# Designing a minibinder for an HD domain-containing protein

The target is an HD domain-containing protein from Bacteroidales.

Target sequence: MDKAKVMSQAEAEVMPVIMTFYEPGTPLTELLLTHSRLVAEKALDCMERHPELDLDAVEVARAALLHDIGIIRTDAKGIHCYGTEPYIRHGILGRAMLEEKGLQQEAMVCERHTGAGISAEEIEMAQMPLPVRDMLPQTMLEKLICYADKFYSKSGDPSKEKSPERIRTSLSRFGSASIERFDALRRLFG

Starting binder, the first baseline: MTREELKELAEEFFEEIKKDPGKYFAMIDDESAANDFMAFLASRGIKVEEIDEEIWDDILDYF

Predicted starting complex, target first:
Amino acid sequence: MDKAKVMSQAEAEVMPVIMTFYEPGTPLTELLLTHSRLVAEKALDCMERHPELDLDAVEVARAALLHDIGIIRTDAKGIHCYGTEPYIRHGILGRAMLEEKGLQQEAMVCERHTGAGISAEEIEMAQMPLPVRDMLPQTMLEKLICYADKFYSKSGDPSKEKSPERIRTSLSRFGSASIERFDALRRLFG
Amino acid sequence: MTREELKELAEEFFEEIKKDPGKYFAMIDDESAANDFMAFLASRGIKVEEIDEEIWDDILDYF
């Protein structure tokens, strides 16, 4: 796989969509693109190690590049987001933004990428400001982007790749269901 | 503020989450945790922009 060619094609296809909502050259736009490119490259690396995955590389890169598009609508000042929505909503906000553009597959990646997925039960029990429904990755594409996303944070040094052990340590602080879902993803793409 | 002081505040934050899980949404991922922790610090009169950048980056790795 020629990752540079895949990335160049995916960026050409999705950049017009991103620039509908984002202003070129702002700290937020630079952070979004830095993070989403690293996630895309991680996902493509996973595909190279797992040739049994029947995925289209340009589709994977497009979904990764768009997965966080909803953050601009959220209140997360530490990552230059000055919207009004709780940060946890960035997945459903991204879904809505991309559905308006006719990008249904990429929209579902947005909704289902947060954490290691979020179950309806978890939403209800924690009273999260989300619709009470499963937001768990279902397709191999959704699972791959959810997995790759865990390795990079927009806070701190966005270029630093986490180890799987560090990811599990973070998830263990917040509950065992997230660890189990991450471990399942790791068996697919590790 | 020292790394130890900020780490102690992070442990207090996690204890508050355990006592009232609906108050914060940090339990989903580290980005949500970082954002909610900033709100917790603000409730204590502490502004993130006044914390040494290296100390702040180190605490993000704690999450």

All structures and binding outcomes here are computed predictions, not measurements.

## E11Q, N35M and L60G

Problem: Binder E11 has no lasting target contact, N35 rests on target A76, and L60 touches target S155 while its backbone hydrogen-bonds to R166. How does replacing all three affect the ranking?

Solution: The mutant ranks about level, so the baseline stays. M35 reaches target I79 and Y87, while G60 keeps the backbone bond but loses S155. Binder D61 also loses its links to target K160 and R166, so gains and losses may cancel.

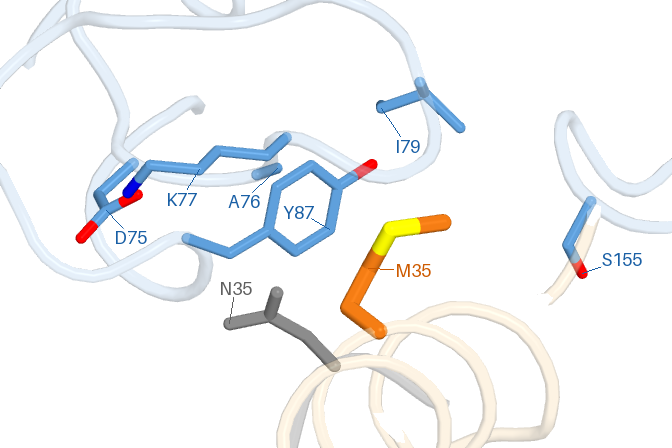
N35M near target A76, I79 and Y87, with the old side chain gray, the new one orange and target residues blue. Each close-up shows one of several predicted models, with close polar atoms joined by dashes; only those that persist from model to model count as bonds in the text.

## I28T, D29F and E31R

Problem: Binder I28, in helix 2, lies against target I88, T114, I118 and M128, and loop residue D29 grazes target T114 and G115. E31, in helix 3, touches target Y87 and hydrogen-bonds to S153, K154 and S155. What do these replacements do?

Solution: They rank lower and are dropped. No reliable binding geometry emerges. Lost hydrophobic contact, added bulk or a positive charge near target K154 could each contribute.

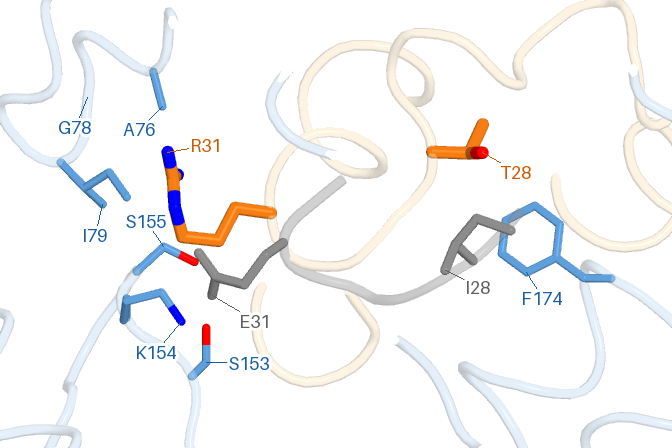
E31R and I28T, shown with target I79, S153, K154, S155 and F174.

## D29T, N35L and Y62W

Problem: Binder D29 skims target T114 and G115, N35 touches target A76, and Y62 in helix 4 brushes target R166 and R173. Where does this mutant land?

Solution: It lands alongside the baseline, which stays. T29 meets target G115, L35 covers target A76, I79 and Y87, and the W62 backbone bonds to target R173, but binder I28 leaves target I88. Again, a mutant with wider hydrophobic contact at position 35 shows no net benefit.

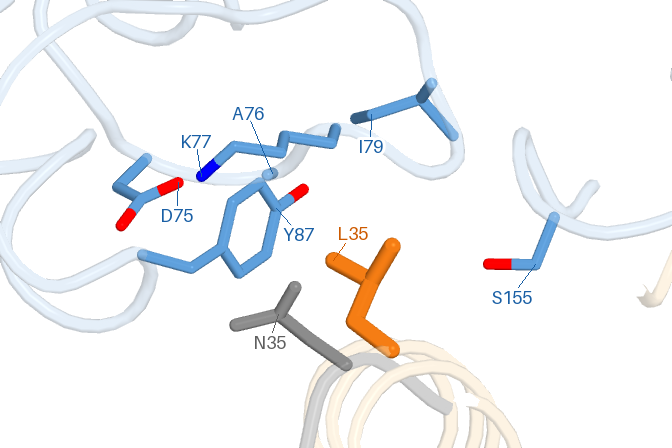
N35L beside target A76, I79 and Y87.

## F14W and E31Q

Problem: Binder F14, in helix 1, leans on target R173, and E31 hydrogen-bonds along target S153 to S155. What follows from enlarging the ring and removing the charge?

Solution: The rank hardly moves, and neither replacement is kept. W14 still meets target R173, while Q31 touches target I79 and Y87 and bonds to S155. The charge of E31 and its full set of hydrogen bonds appear dispensable here.

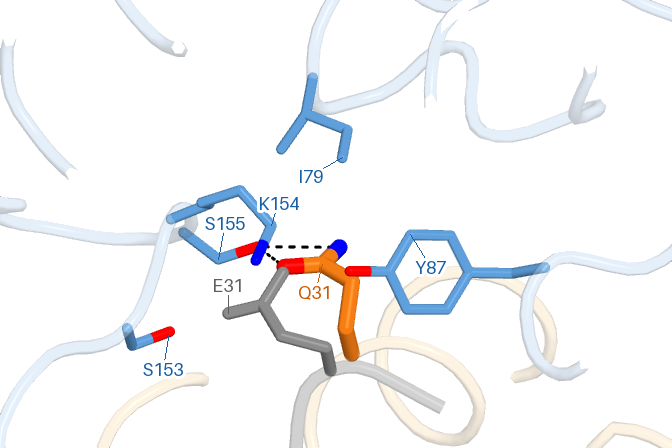
E31Q among target I79, Y87, S153, K154 and S155.

## M27I

Problem: Binder M27, in helix 2, sits against target F174. How does isoleucine compare?

Solution: Isoleucine ranks lower, so methionine stays. The mutant cannot be placed on the target with confidence. Isoleucine branches right beside the backbone, which may suit this helix or the neighboring ring poorly.

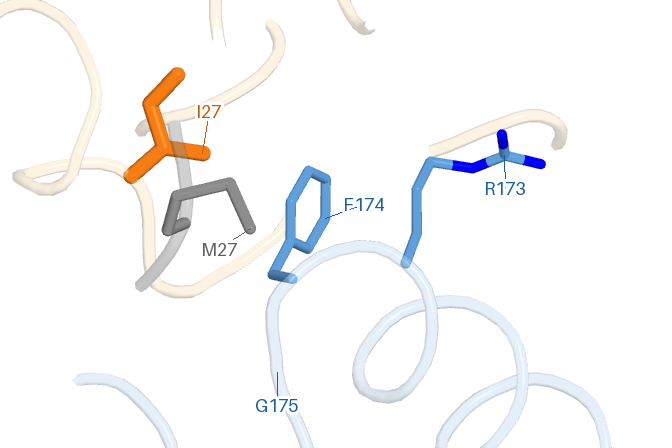
M27I laid onto the baseline pose, near target R173, F174 and G175.

## E11D

Problem: Binder E11, in helix 1, makes no persistent contact with the target. Does shortening it matter?

Solution: The ranking is essentially unchanged, and the baseline keeps E11. D11 has no steady partner either, which probably explains the indifference.

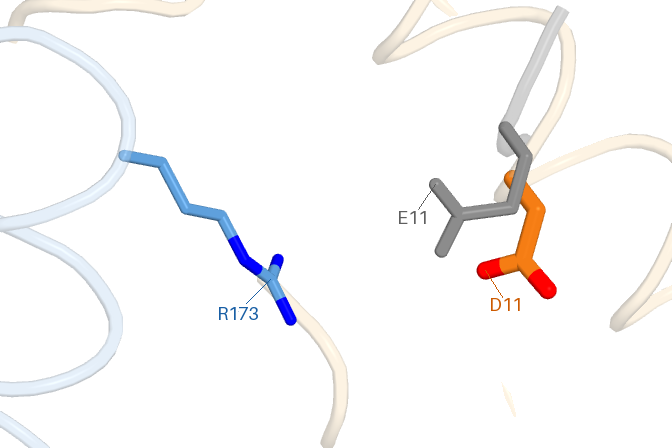
E11D, shown with target R173.

## F14W

Problem: Binder F14 rests on target R173. What does tryptophan do on its own?

Solution: It ranks about even and is not adopted. W14 touches target F174 as well as R173, but the extra aromatic contact seems to add little.

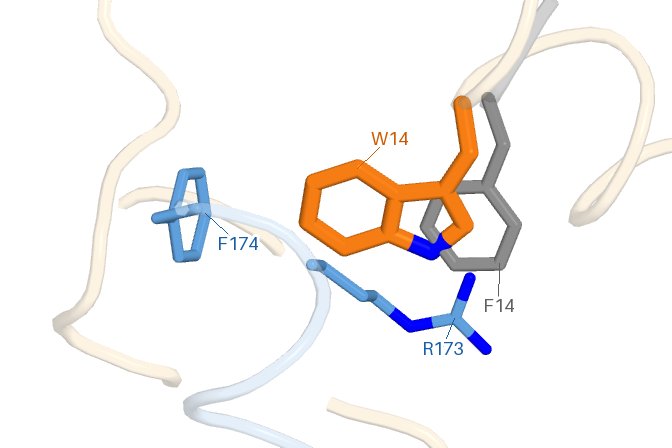
F14W next to target R173 and F174.

## F63L

Problem: F63, the binder's C-terminal residue, hydrogen-bonds through its backbone to target S170. How does leucine fare there?

Solution: The mutant ranks higher, and F63L enters the baseline. L63 only grazes target R166 and R173, so the contacts do not explain the gain.

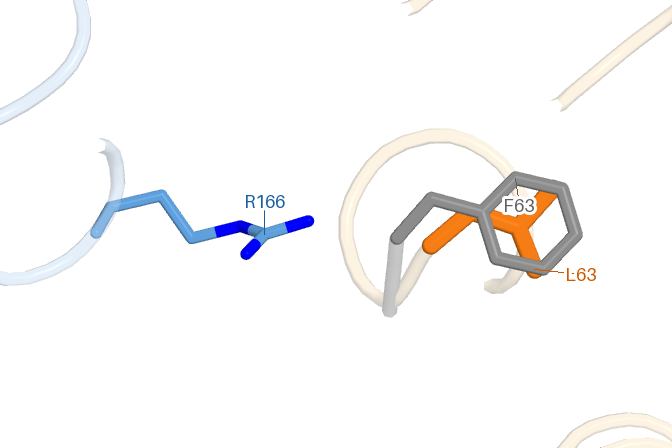
F63L near target R166.

## K7R, D30P and E31P

Problem: Binder K7, in helix 1, has no steady target partner. In helix 3, D30 touches target S153 and forms a salt bridge with K162, while E31 meets target Y87 and bonds along S153 to S155. What happens with an arginine and two prolines?

Solution: This mutant ranks far lower and is discarded. It has no trustworthy pose. Proline restricts the backbone and lacks an amide hydrogen, so two in a row may distort helix 3, though no single replacement can be blamed.

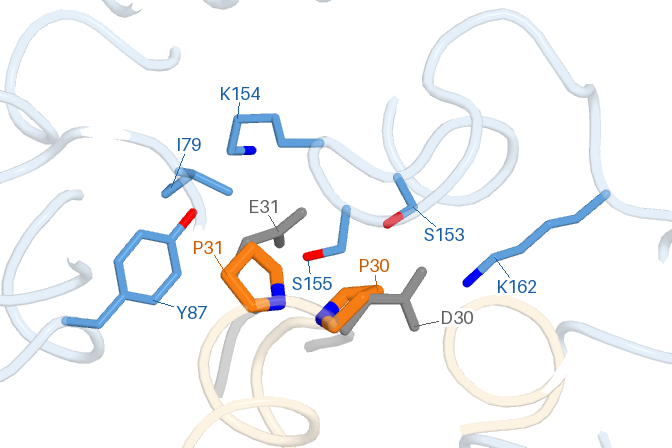
D30P and E31P with target Y87, S153, K154, S155 and K162.

## F25Y and M27L

Problem: In binder helix 2, F25 nestles against target I88, M128 and P129, and M27 against target F174. How do tyrosine and leucine compare?

Solution: Together they rank higher, and both join the baseline. Y25 now meets target A126, M128 and F174, and L27 keeps F174. Binder Y24, A26 and I28 pick up target F174, I88 and L171 respectively, while I28 leaves target I88 and I118.

The gain may come from this repacking of helix 2, but cannot be assigned to either replacement. Leucine branches farther from the backbone than isoleucine, which could explain why position 27 tolerates it.

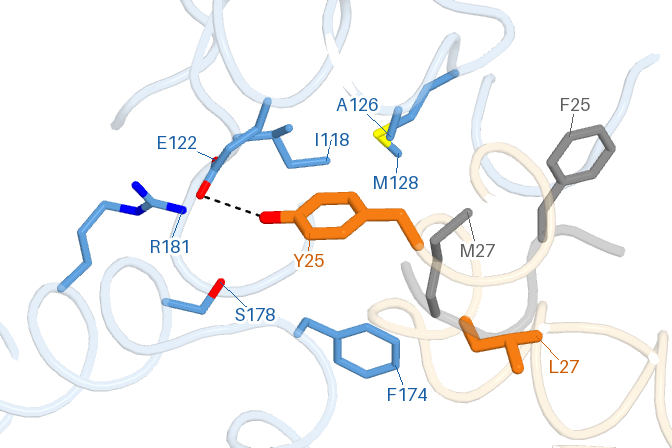
F25Y and M27L, with the old binder laid onto the new pose, near target A126, M128 and F174.

## E31P and S32G

Problem: Binder E31 lies on target Y87 and K154 and bonds along S153 to S155. Its helix 3 neighbor S32 lightly touches target Y87 and I88. What do proline and glycine bring?

Solution: The ranking falls far lower, and the baseline stands. P31 touches target I79, Y87 and K154 but makes no hydrogen bonds to the target, G32 skims target Y87, and binder D29 sits near the like-charged target D149. Both new residues can destabilize a helix, which may compound the poorer polar contacts.

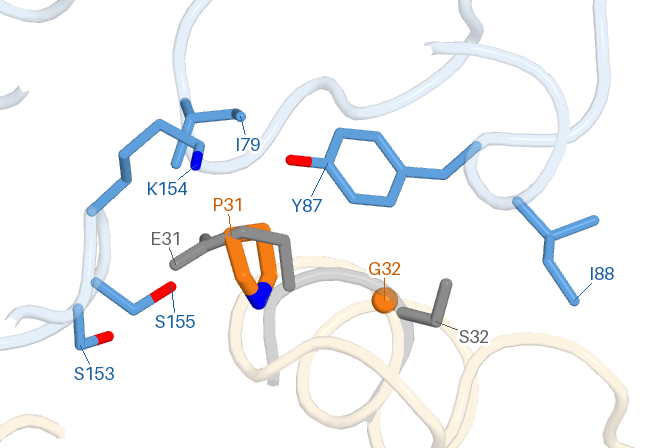
E31P and S32G beside target I79, Y87, I88 and K154.

## K7R, Y24I and D30P

Problem: Binder K7 has no lasting target contact. Y24, in helix 2, touches target F174 and bonds to the backbone of R173, and D30 pairs with target K162. How does this combination rank?

Solution: It ranks higher, and all three replacements carry forward. R7 remains without a partner and I24 just brushes target F174. P30 trades the salt bridge for packing against target S170 and L171, and binder Y25 shifts onto target I88 and P129.

Proline often fits at the start of a helix, so P30 may help, although its effect is not isolated. Since K7R and D30P are acceptable here, E31P becomes the likelier cause of the drop when it accompanies them.

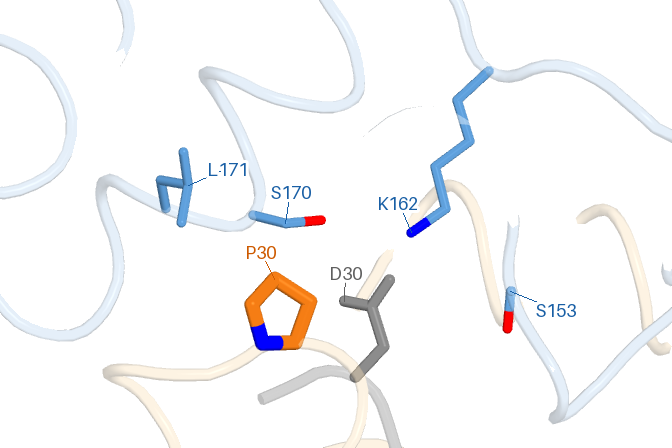
D30P with target S153, K162, S170 and L171.

## S43E

Problem: Binder S43, in helix 3, has no regular contact with the target. What does a negative charge do there?

Solution: Glutamate ranks lower, so serine stays. E43 has no steady target contact either. Elsewhere, binder I28 loses target I118 and binder D57 gains a salt bridge to target K160, but such mixed shifts give no clear explanation.

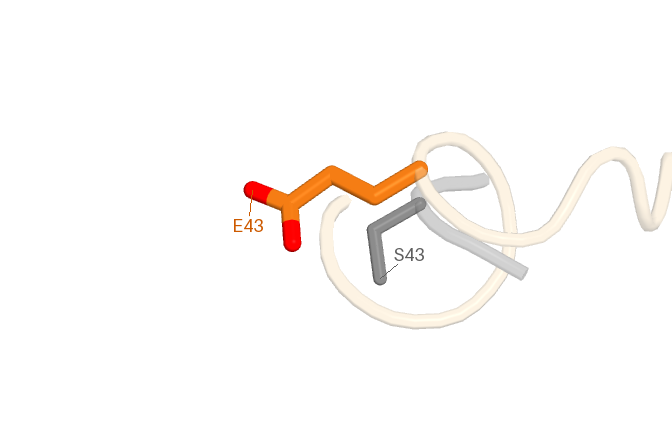
S43E, with no target residue close enough to draw.

## I28T

Problem: In the current baseline, binder I28 contacts target I118, E122, M128 and F174. What happens when threonine is the only replacement?

Solution: The mutant ranks higher and becomes the baseline. The binder shifts on the target, setting T28 against target A126 and F174. Binder D29 gains target F174 and D57 forms a salt bridge with target K160, while binder F14 and L27 lose their packing and E31 approaches the like-charged target D149.

The smaller side chain may allow a better overall fit. The lower rank of I28T with D29F and E31R may therefore reflect those companions or the different baseline.

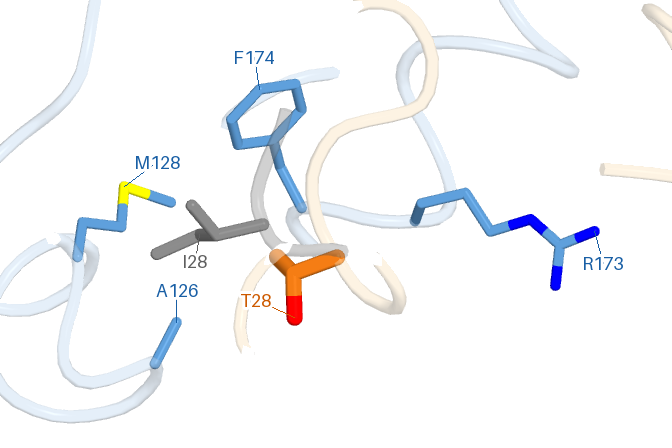
I28T, with the old binder laid onto the new pose, near target A126, M128, R173 and F174.

## E31P

Problem: Binder E31 now rests on target Y87, close to the negative charge of target D149. How does proline alone fare?

Solution: It ranks far lower, and E31 is retained. No dependable pose is predicted. E31 has no hydrogen bonds to the target in this baseline, and glutamine is tolerated in an earlier one, so the likely cause is proline's effect on the helix 3 backbone.

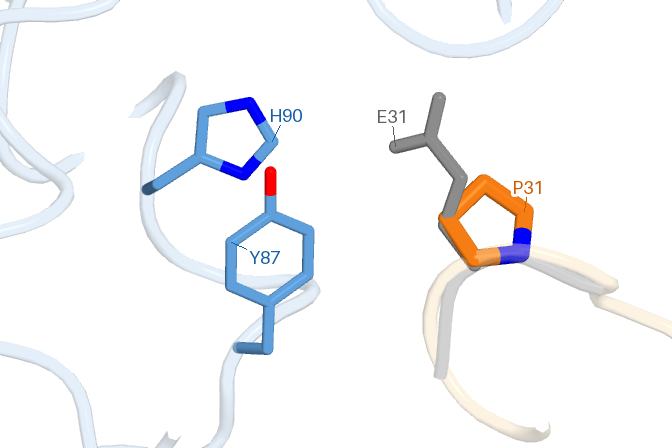
E31P laid onto the baseline pose, near target Y87 and H90.

## The resulting design

The best design carries K7R, Y24I, F25Y, M27L, I28T, D30P and F63L. It ranks far higher than the start, and its interface is predicted with confidence.

Final sequence: MTREELRELAEEFFEEIKKDPGKIYALTDPESAANDFMAFLASRGIKVEEIDEEIWDDILDYL

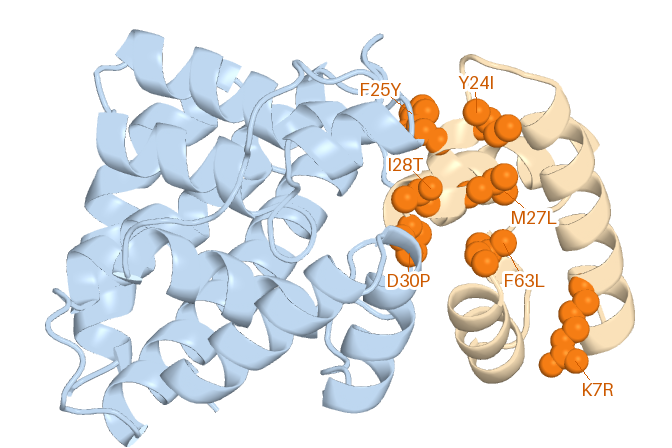
The whole final complex, with the target pale blue, the binder pale orange and side chains that differ from the start as orange spheres.

## What this target wants from a binder

The predictions favor a binder that covers the target's hydrophobic surface with helix 2 and the start of helix 3. An aromatic residue at binder position 25 lies on target I88, M128 and P129, a small threonine at 28 meets target A126 and F174, and D29 touches target I88 and F174. Proline at 30 sits against target S170, R173 and F174. Support for Y25, L27 and P30 comes only from combined replacements, whereas T28 and the terminal L63 each raise the rank alone.

In helix 3, position 31 rests on target Y87 and suits glutamate, with glutamine tolerated in the starting design. N35 touches target A76, and M38 touches target G78 and S155. In helix 4, acidic D57 and D61 complement target K160 and R166, and the binder's last two residues bond through their backbones to target R173. The two acids are never replaced, so their value is inferred from the structure.

Above all, the predictions argue against proline at binder position 31, and also against isoleucine at 27 and glutamate at 43. Mutants with larger hydrophobic side chains at 14 or 35 make extra contacts without improving predicted binding.